# Exploring a nanobody against a Bacteroidota glyoxalase

The target is a glyoxalase from Bacteroidota: MIQPGKSIRTFIGAKNFEESCRFYETLEFQLNHHGKGFAYVSISPEIGFYLQDYYVKSWCENSMVFLEVEDLEAYLEKIISLDLPEKFPGVKVSPIRKDTWGNEFFIHDPAGVLWHIGQFTP

The starting nanobody, numbered sequentially along its chain: QVQLQESGGGSVQAGGSLRLSCVASGSIDDIYDMDWYRQAPGKQRELVAGININGRTDYGDFVKGRFTISRDNAKNTVYLQMDSLKPEDTAVYYCAASEGPGYPFLGKYWGHGTQVTVSS

The two are predicted to dock like this:
Amino acid sequence: MIQPGKSIRTFIGAKNFEESCRFYETLEFQLNHHGKGFAYVSISPEIGFYLQDYYVKSWCENSMVFLEVEDLEAYLEKIISLDLPEKFPGVKVSPIRKDTWGNEFFIHDPAGVLWHIGQFTP
Amino acid sequence: QVQLQESGGGSVQAGGSLRLSCVASGSIDDIYDMDWYRQAPGKQRELVAGININGRTDYGDFVKGRFTISRDNAKNTVYLQMDSLKPEDTAVYYCAASEGPGYPFLGKYWGHGTQVTVSS
């Protein structure tokens, strides 16, 4: 029997590391810097990812993350209030898309990484 | 498959300066981090300075602005300019390199070290 995994973390590149750090801090994620353009970004106590000062366009544009949230409409309302596209050139925030499996909206981070923010149908 | 060669070590009086160099060669794909570490007799190896492929740096607390790391990516070379040297800086200085993104904490290549001796 293969041992169950304890966690999984992706590596997200940054075109401009300081800008990406500010972006994720604006989303109220906690950055834990490890020096030389490398940080652990905590979304919650059990969930996070690595942000690195290394950029490959095709890796960023071909990467997607799905973040499940408890209250999608409240989450989007908060995100809209942050005015991310004005603060971060190239960032886009979509309206909620509804589907049979659930609802979601999209955020592109400053490097072009696509975040699905969603909630599954019960 | 990466070989690191340090140079520039030696003896100097307190208050003096030295410049260390480290050249990476071999199967070089993309060297992400290049670092300097040091180890004095009876002490643990400690980070002196590090620099990533984009030139972003980090320094050990004991450096206090006295040392400067830099790199020339075209030559795969990292430098350590050491100024205002103290006897406490006496140690073997090692070059280290990490390959590839996603491995900043894993898989370091190490040089053989160069002795720095600072006399009072």

All structures and effects here are computed, not measured, and come from comparing predicted interfaces.

## 1. What does F105I do?

The binder's F105, in CDR3, rests against target F38. This candidate puts isoleucine in its place.

Result: Predicted affinity is lower, and the starting design remains the template. No reliable pose emerges. A branched side chain may be a poor substitute for ring-to-ring packing.

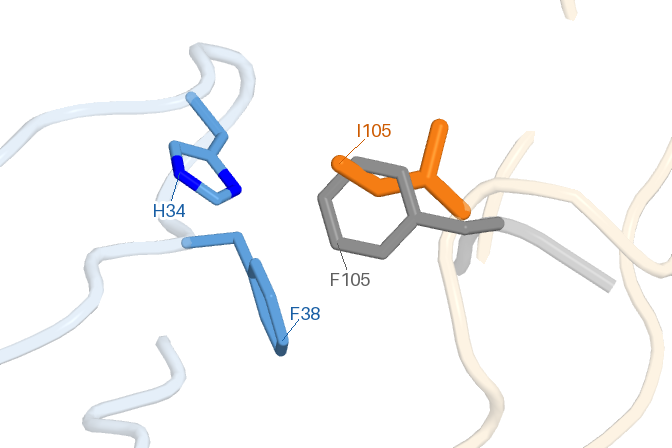
F105I near target H34 and F38, with the old side chain gray, the new one orange and target residues blue. Here and below, any dashes link polar atoms that lie close in one sampled model; the text goes by what most predictions agree on, which may be fewer bonds.

## 2. How does P104W fare?

The binder's neighbouring P104 also leans on target F38. Tryptophan is much larger and lacks proline's backbone constraint.

Result: The candidate is expected to be a weaker binder. Its placement is uncertain, perhaps because the loop depends on a compact, rigid residue here.

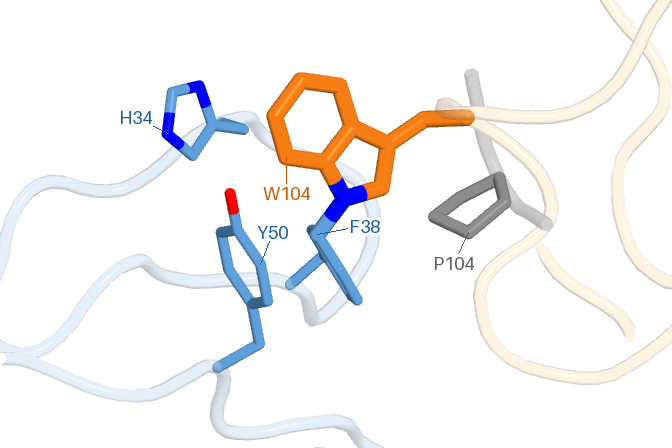
P104W with target H34, F38 and Y50.

## 3. Does I51M make a difference?

I51, in the binder's CDR2, only grazes target K36. Methionine is similarly hydrophobic but more flexible.

Result: Predicted affinity is essentially unchanged, so the template stays. M51 is just as peripheral, which probably explains the tolerance, although binder Y103 now packs against target F38.

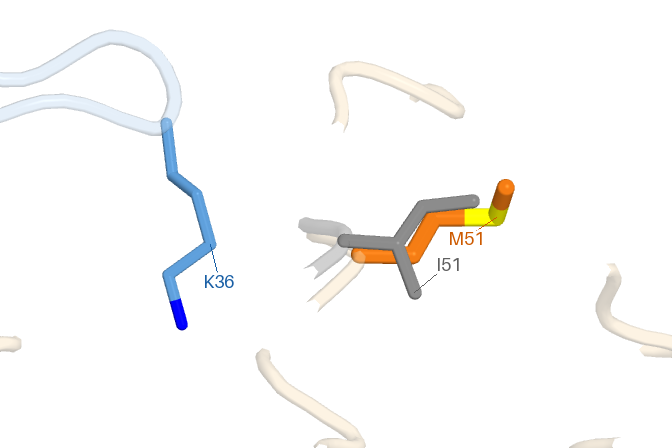
I51M beside target K36.

## 4. What happens with G50Q?

The binder's G50, also in CDR2, makes only glancing contact with target K36. Glutamine adds a long polar side chain.

Result: This change is expected to reduce affinity sharply, and the complex cannot be modelled with confidence. Glycine may be leaving room that the target lysine needs.

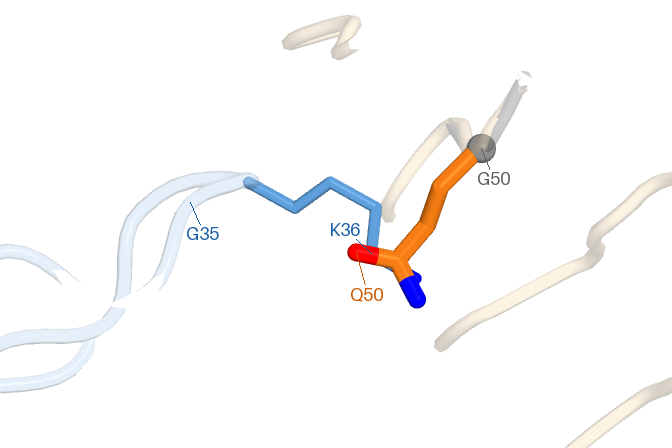
G50Q laid onto the template's pose, with target G35 and K36.

## 5. What is the effect of D33G?

In CDR1, the binder's D33 forms a salt bridge with target K36. Glycine removes the side chain altogether.

Result: Predicted affinity is far lower. There is no dependable pose to inspect, but losing a negative charge beside the lysine is the likely cause.

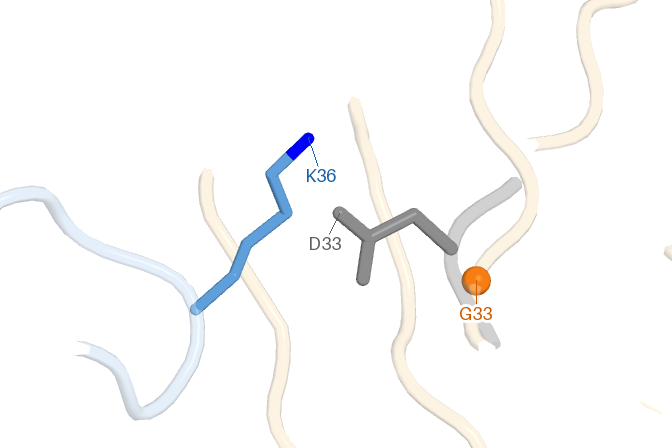
D33G next to target K36.

## 6. Where does P101Y lead?

The binder's P101, in CDR3, nestles against target Y54 and W59. This candidate offers them another aromatic ring.

Result: P101Y is expected to reduce affinity, and it yields no convincing pose. Proline often stacks well on aromatic faces, and tyrosine may not reproduce that fit.

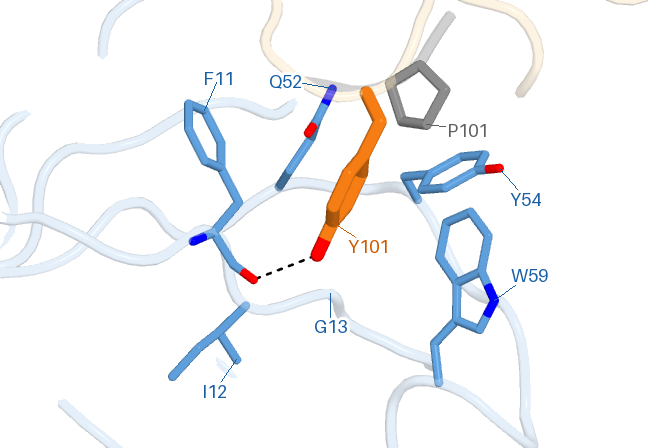
P101Y among target F11, I12, G13, Q52, Y54 and W59.

## 7. And what about P101S?

This time the binder proline lying on target Y54 and W59 becomes a small, polar serine.

Result: A weaker binder is expected, again without a settled pose. Since larger and smaller replacements both fall short, proline's own shape and stiffness probably matter.

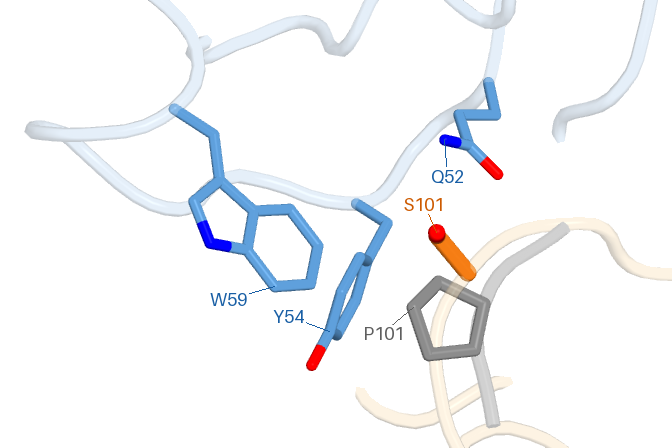
P101S with target Q52, Y54 and W59.

## 8. How does R56E play out?

The binder's R56, in CDR2, forms salt bridges with target E18 and D53 and lies against target F17 and K36. Glutamate reverses its charge.

Result: Predicted affinity is much lower, and no trustworthy pose is found. A carboxylate would presumably repel the acidic residues that arginine attracts.

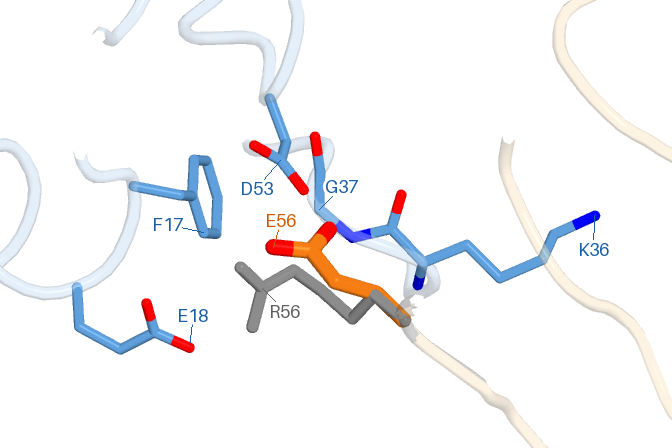
R56E laid onto the template's pose, with target F17, E18, K36, G37 and D53.

## 9. What comes of L106A?

L106, in the binder's CDR3, has no consistent contact with the target. Alanine trims it to a methyl group.

Result: L106A is expected to enhance affinity, and this candidate becomes the template. A106 makes no lasting contact either, but binder Y103 gains packing on target F38, while binder D58 eases away from target K36. The effect may be indirect, through the way CDR3 settles.

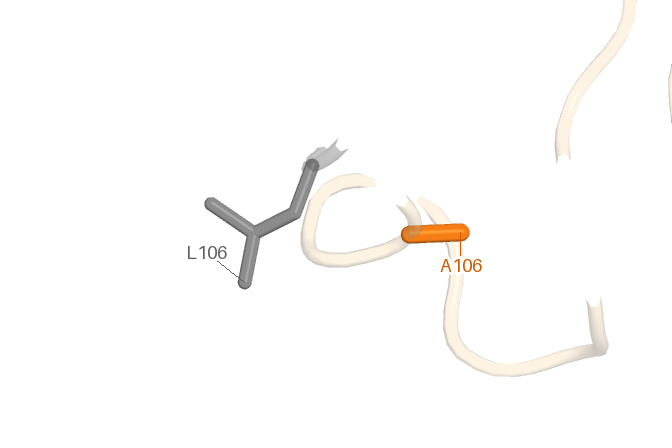
L106A, with no target residue close enough to draw.

## 10. What does G100R do?

The binder's G100 is another CDR3 residue without a regular partner on the target. Arginine adds bulk and positive charge.

Result: The candidate is expected to be a weaker binder than the template. R100 finds no stable partner, so the contacts do not explain the loss.

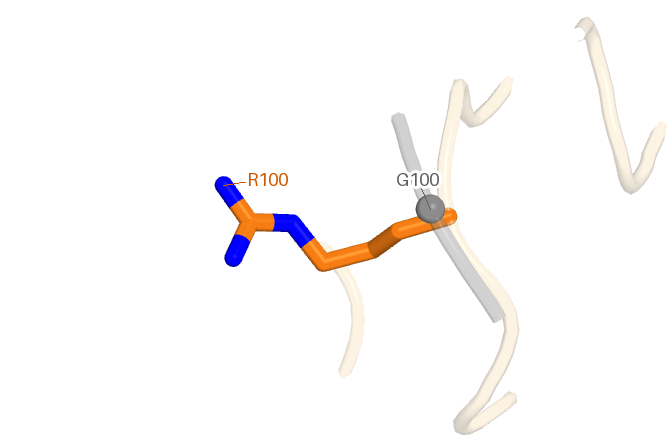
G100R, with no target residue within drawing range.

## 11. How does D58V + G107P fare?

In the template, binder D58 in CDR2 only brushes target H34, G35 and K36, and binder G107 in CDR3 has no persistent target contact.

Result: Predicted affinity is higher, and both changes enter the template. V58 packs against target G35 and K36, while P107 stays out of steady contact.

Binder T57 and P104 gain backbone hydrogen bonds to target K36, and binder F105 reaches target H34. In exchange, binder N54 loses its bond to the backbone of target D53, binder Y103 leaves target K36, and binder F105 leaves target F11. The closer fit along the target's K36 loop may be responsible, but this candidate alone cannot separate the two changes.

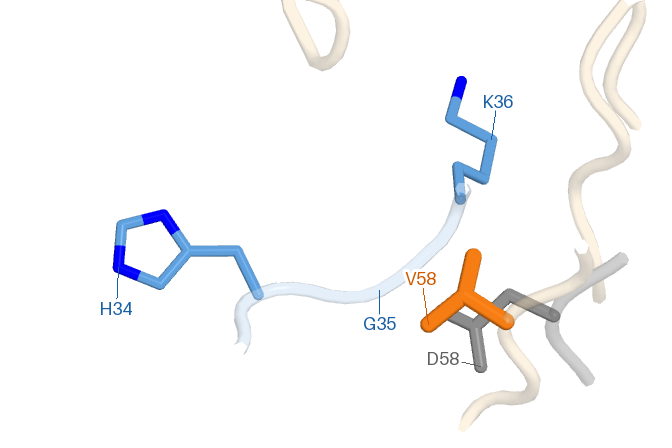
D58V with target H34, G35 and K36.

## 12. What happens with P104V?

Binder P104 now packs on target F38 and hydrogen-bonds through its backbone to target K36. Valine is similar in size but has no ring.

Result: This is expected to be a much weaker binder. V104 merely skims target Q52. Binder P101 loses target W59, binder G102 loses its hydrogen bond to target Q52, and binder F105 comes off target K36. Together with P104W, this suggests that proline holds CDR3 in shape.

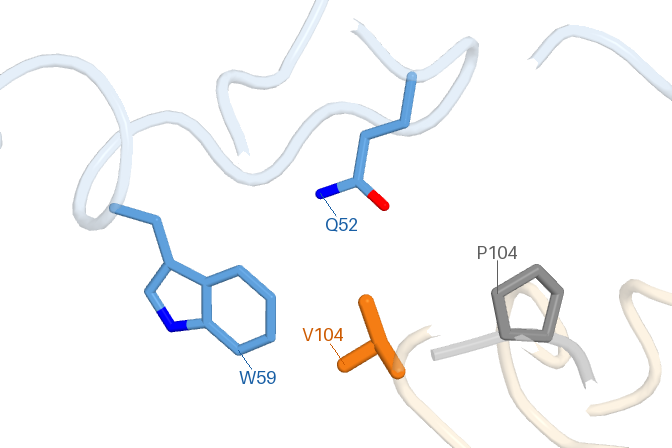
P104V with target Q52 and W59, the template binder laid onto the new pose.

## 13. What is the effect of Y103S?

The binder's Y103 sits against target F38. Serine keeps a hydroxyl but drops the ring.

Result: Predicted affinity falls steeply, and the binder's position becomes uncertain. Serine is probably too small and polar to cover this hydrophobic surface.

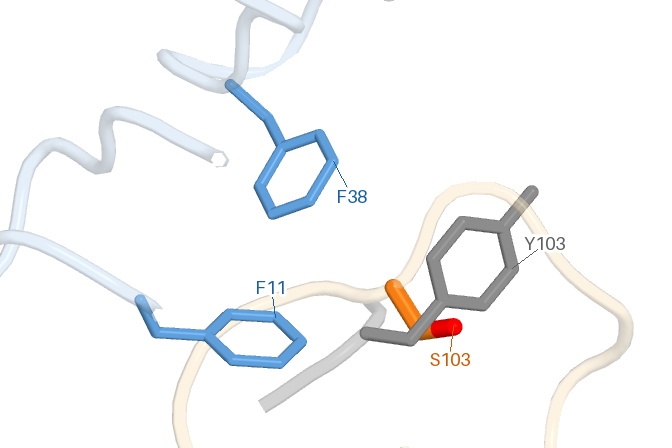
Y103S facing target F11 and F38.

## 14. Where does V58D lead?

Binder V58 packs against target G35 and K36. This candidate restores the original aspartate while keeping P107.

Result: The reversal is expected to reduce affinity greatly. D58 touches the same residues, but binder G102 and P104 lose their backbone hydrogen bonds to target Q52 and K36, respectively, and binder F105 slips off target H34.

Valine therefore matters in this template, perhaps because a nonpolar group suits the target glycine and the lysine's hydrocarbon stem. A nearby lysine does not guarantee that an acid helps.

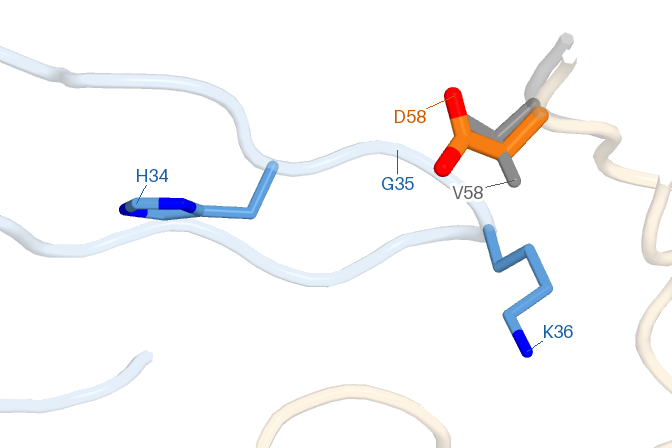
V58D beside target H34, G35 and K36.

## 15. How does Y32S play out?

The binder's Y32, in CDR1, hydrogen-bonds to the backbone of target D53 and packs on target Y54. Serine is much shorter.

Result: The candidate is expected to be a stronger binder and takes over as the template. S32 gives up the hydrogen bond but still touches target Y54. Binder Y103 gains target F11, and binder F105 gains target F38. Less bulk here may let CDR3 seat more closely.

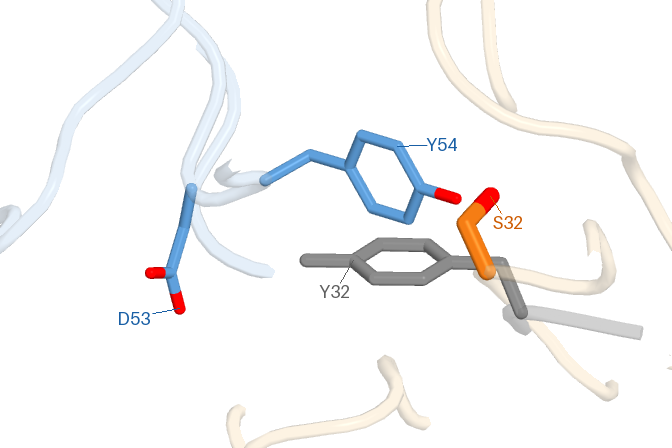
Y32S with target D53 and Y54.

## 16. What comes of Y103K?

Binder Y103 now spans target F11 and F38. Lysine replaces its ring with a flexible, charged chain.

Result: Predicted affinity is far lower. K103 keeps no steady hold on the target. As with serine, the likely problem is the missing aromatic surface.

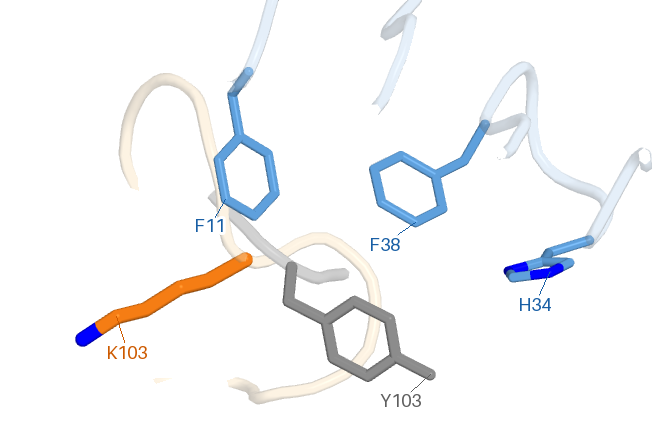
Y103K near target F11, H34 and F38.

## 17. What does D35P do?

Like D33, the binder's D35 makes a salt bridge with target K36. Proline removes the charge and restricts the backbone.

Result: A far weaker binder is expected, with no credible pose. The lost salt bridge, a distorted binder strand, or both could be responsible.

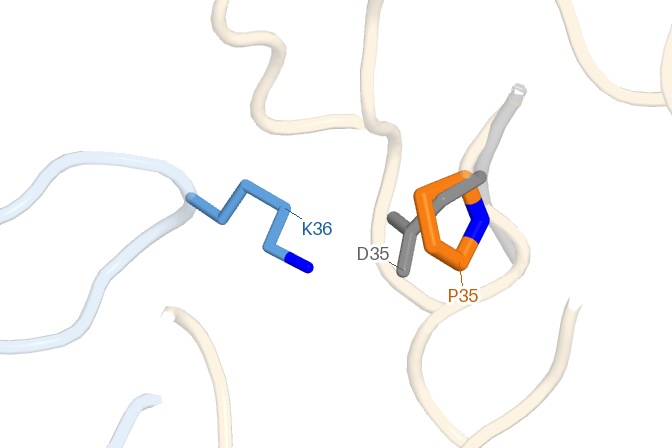
D35P laid onto the template's pose, with target K36.

## The final design

The best design is candidate 15, carrying Y32S + D58V + L106A + G107P. Its interface is modelled with confidence, and its predicted affinity is far higher than the starting nanobody's.

Its sequence: QVQLQESGGGSVQAGGSLRLSCVASGSIDDISDMDWYRQAPGKQRELVAGININGRTVYGDFVKGRFTISRDNAKNTVYLQMDSLKPEDTAVYYCAASEGPGYPFAPKYWGHGTQVTVSS

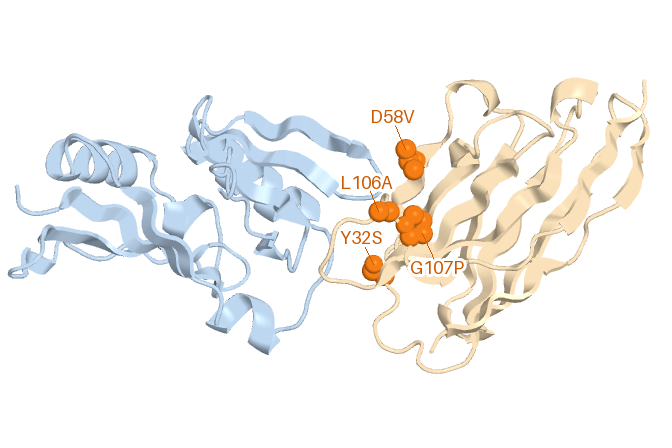
The whole final complex, with the target pale blue, the binder pale orange and the side chains that differ from the start as orange spheres.

## What this target wants from a binder

The predictions favor a binder built around target K36, with acids at binder positions 33 and 35, glycine at 50 and a compact nonpolar valine at 58. Target E18 and D53 call for the opposite charge, supplied by binder R56. Binder N52 and N54 also hydrogen-bond to target D53, though neither was varied.

Against the target's aromatic residues, the predictions favor rings in CDR3: P101 on target Y54 and W59, Y103 on target F11 and F38, and P104 and F105 on target F38. Small side chains are preferred at binder positions 32 and 106, while the value of P107 alone is unresolved.

The changes to avoid are those predicted to cost affinity: removing or reversing the paired charges, placing an acid at binder position 58, replacing binder G50 or G100 with long side chains, and giving up the CDR3 rings at 101, 103, 104 or 105.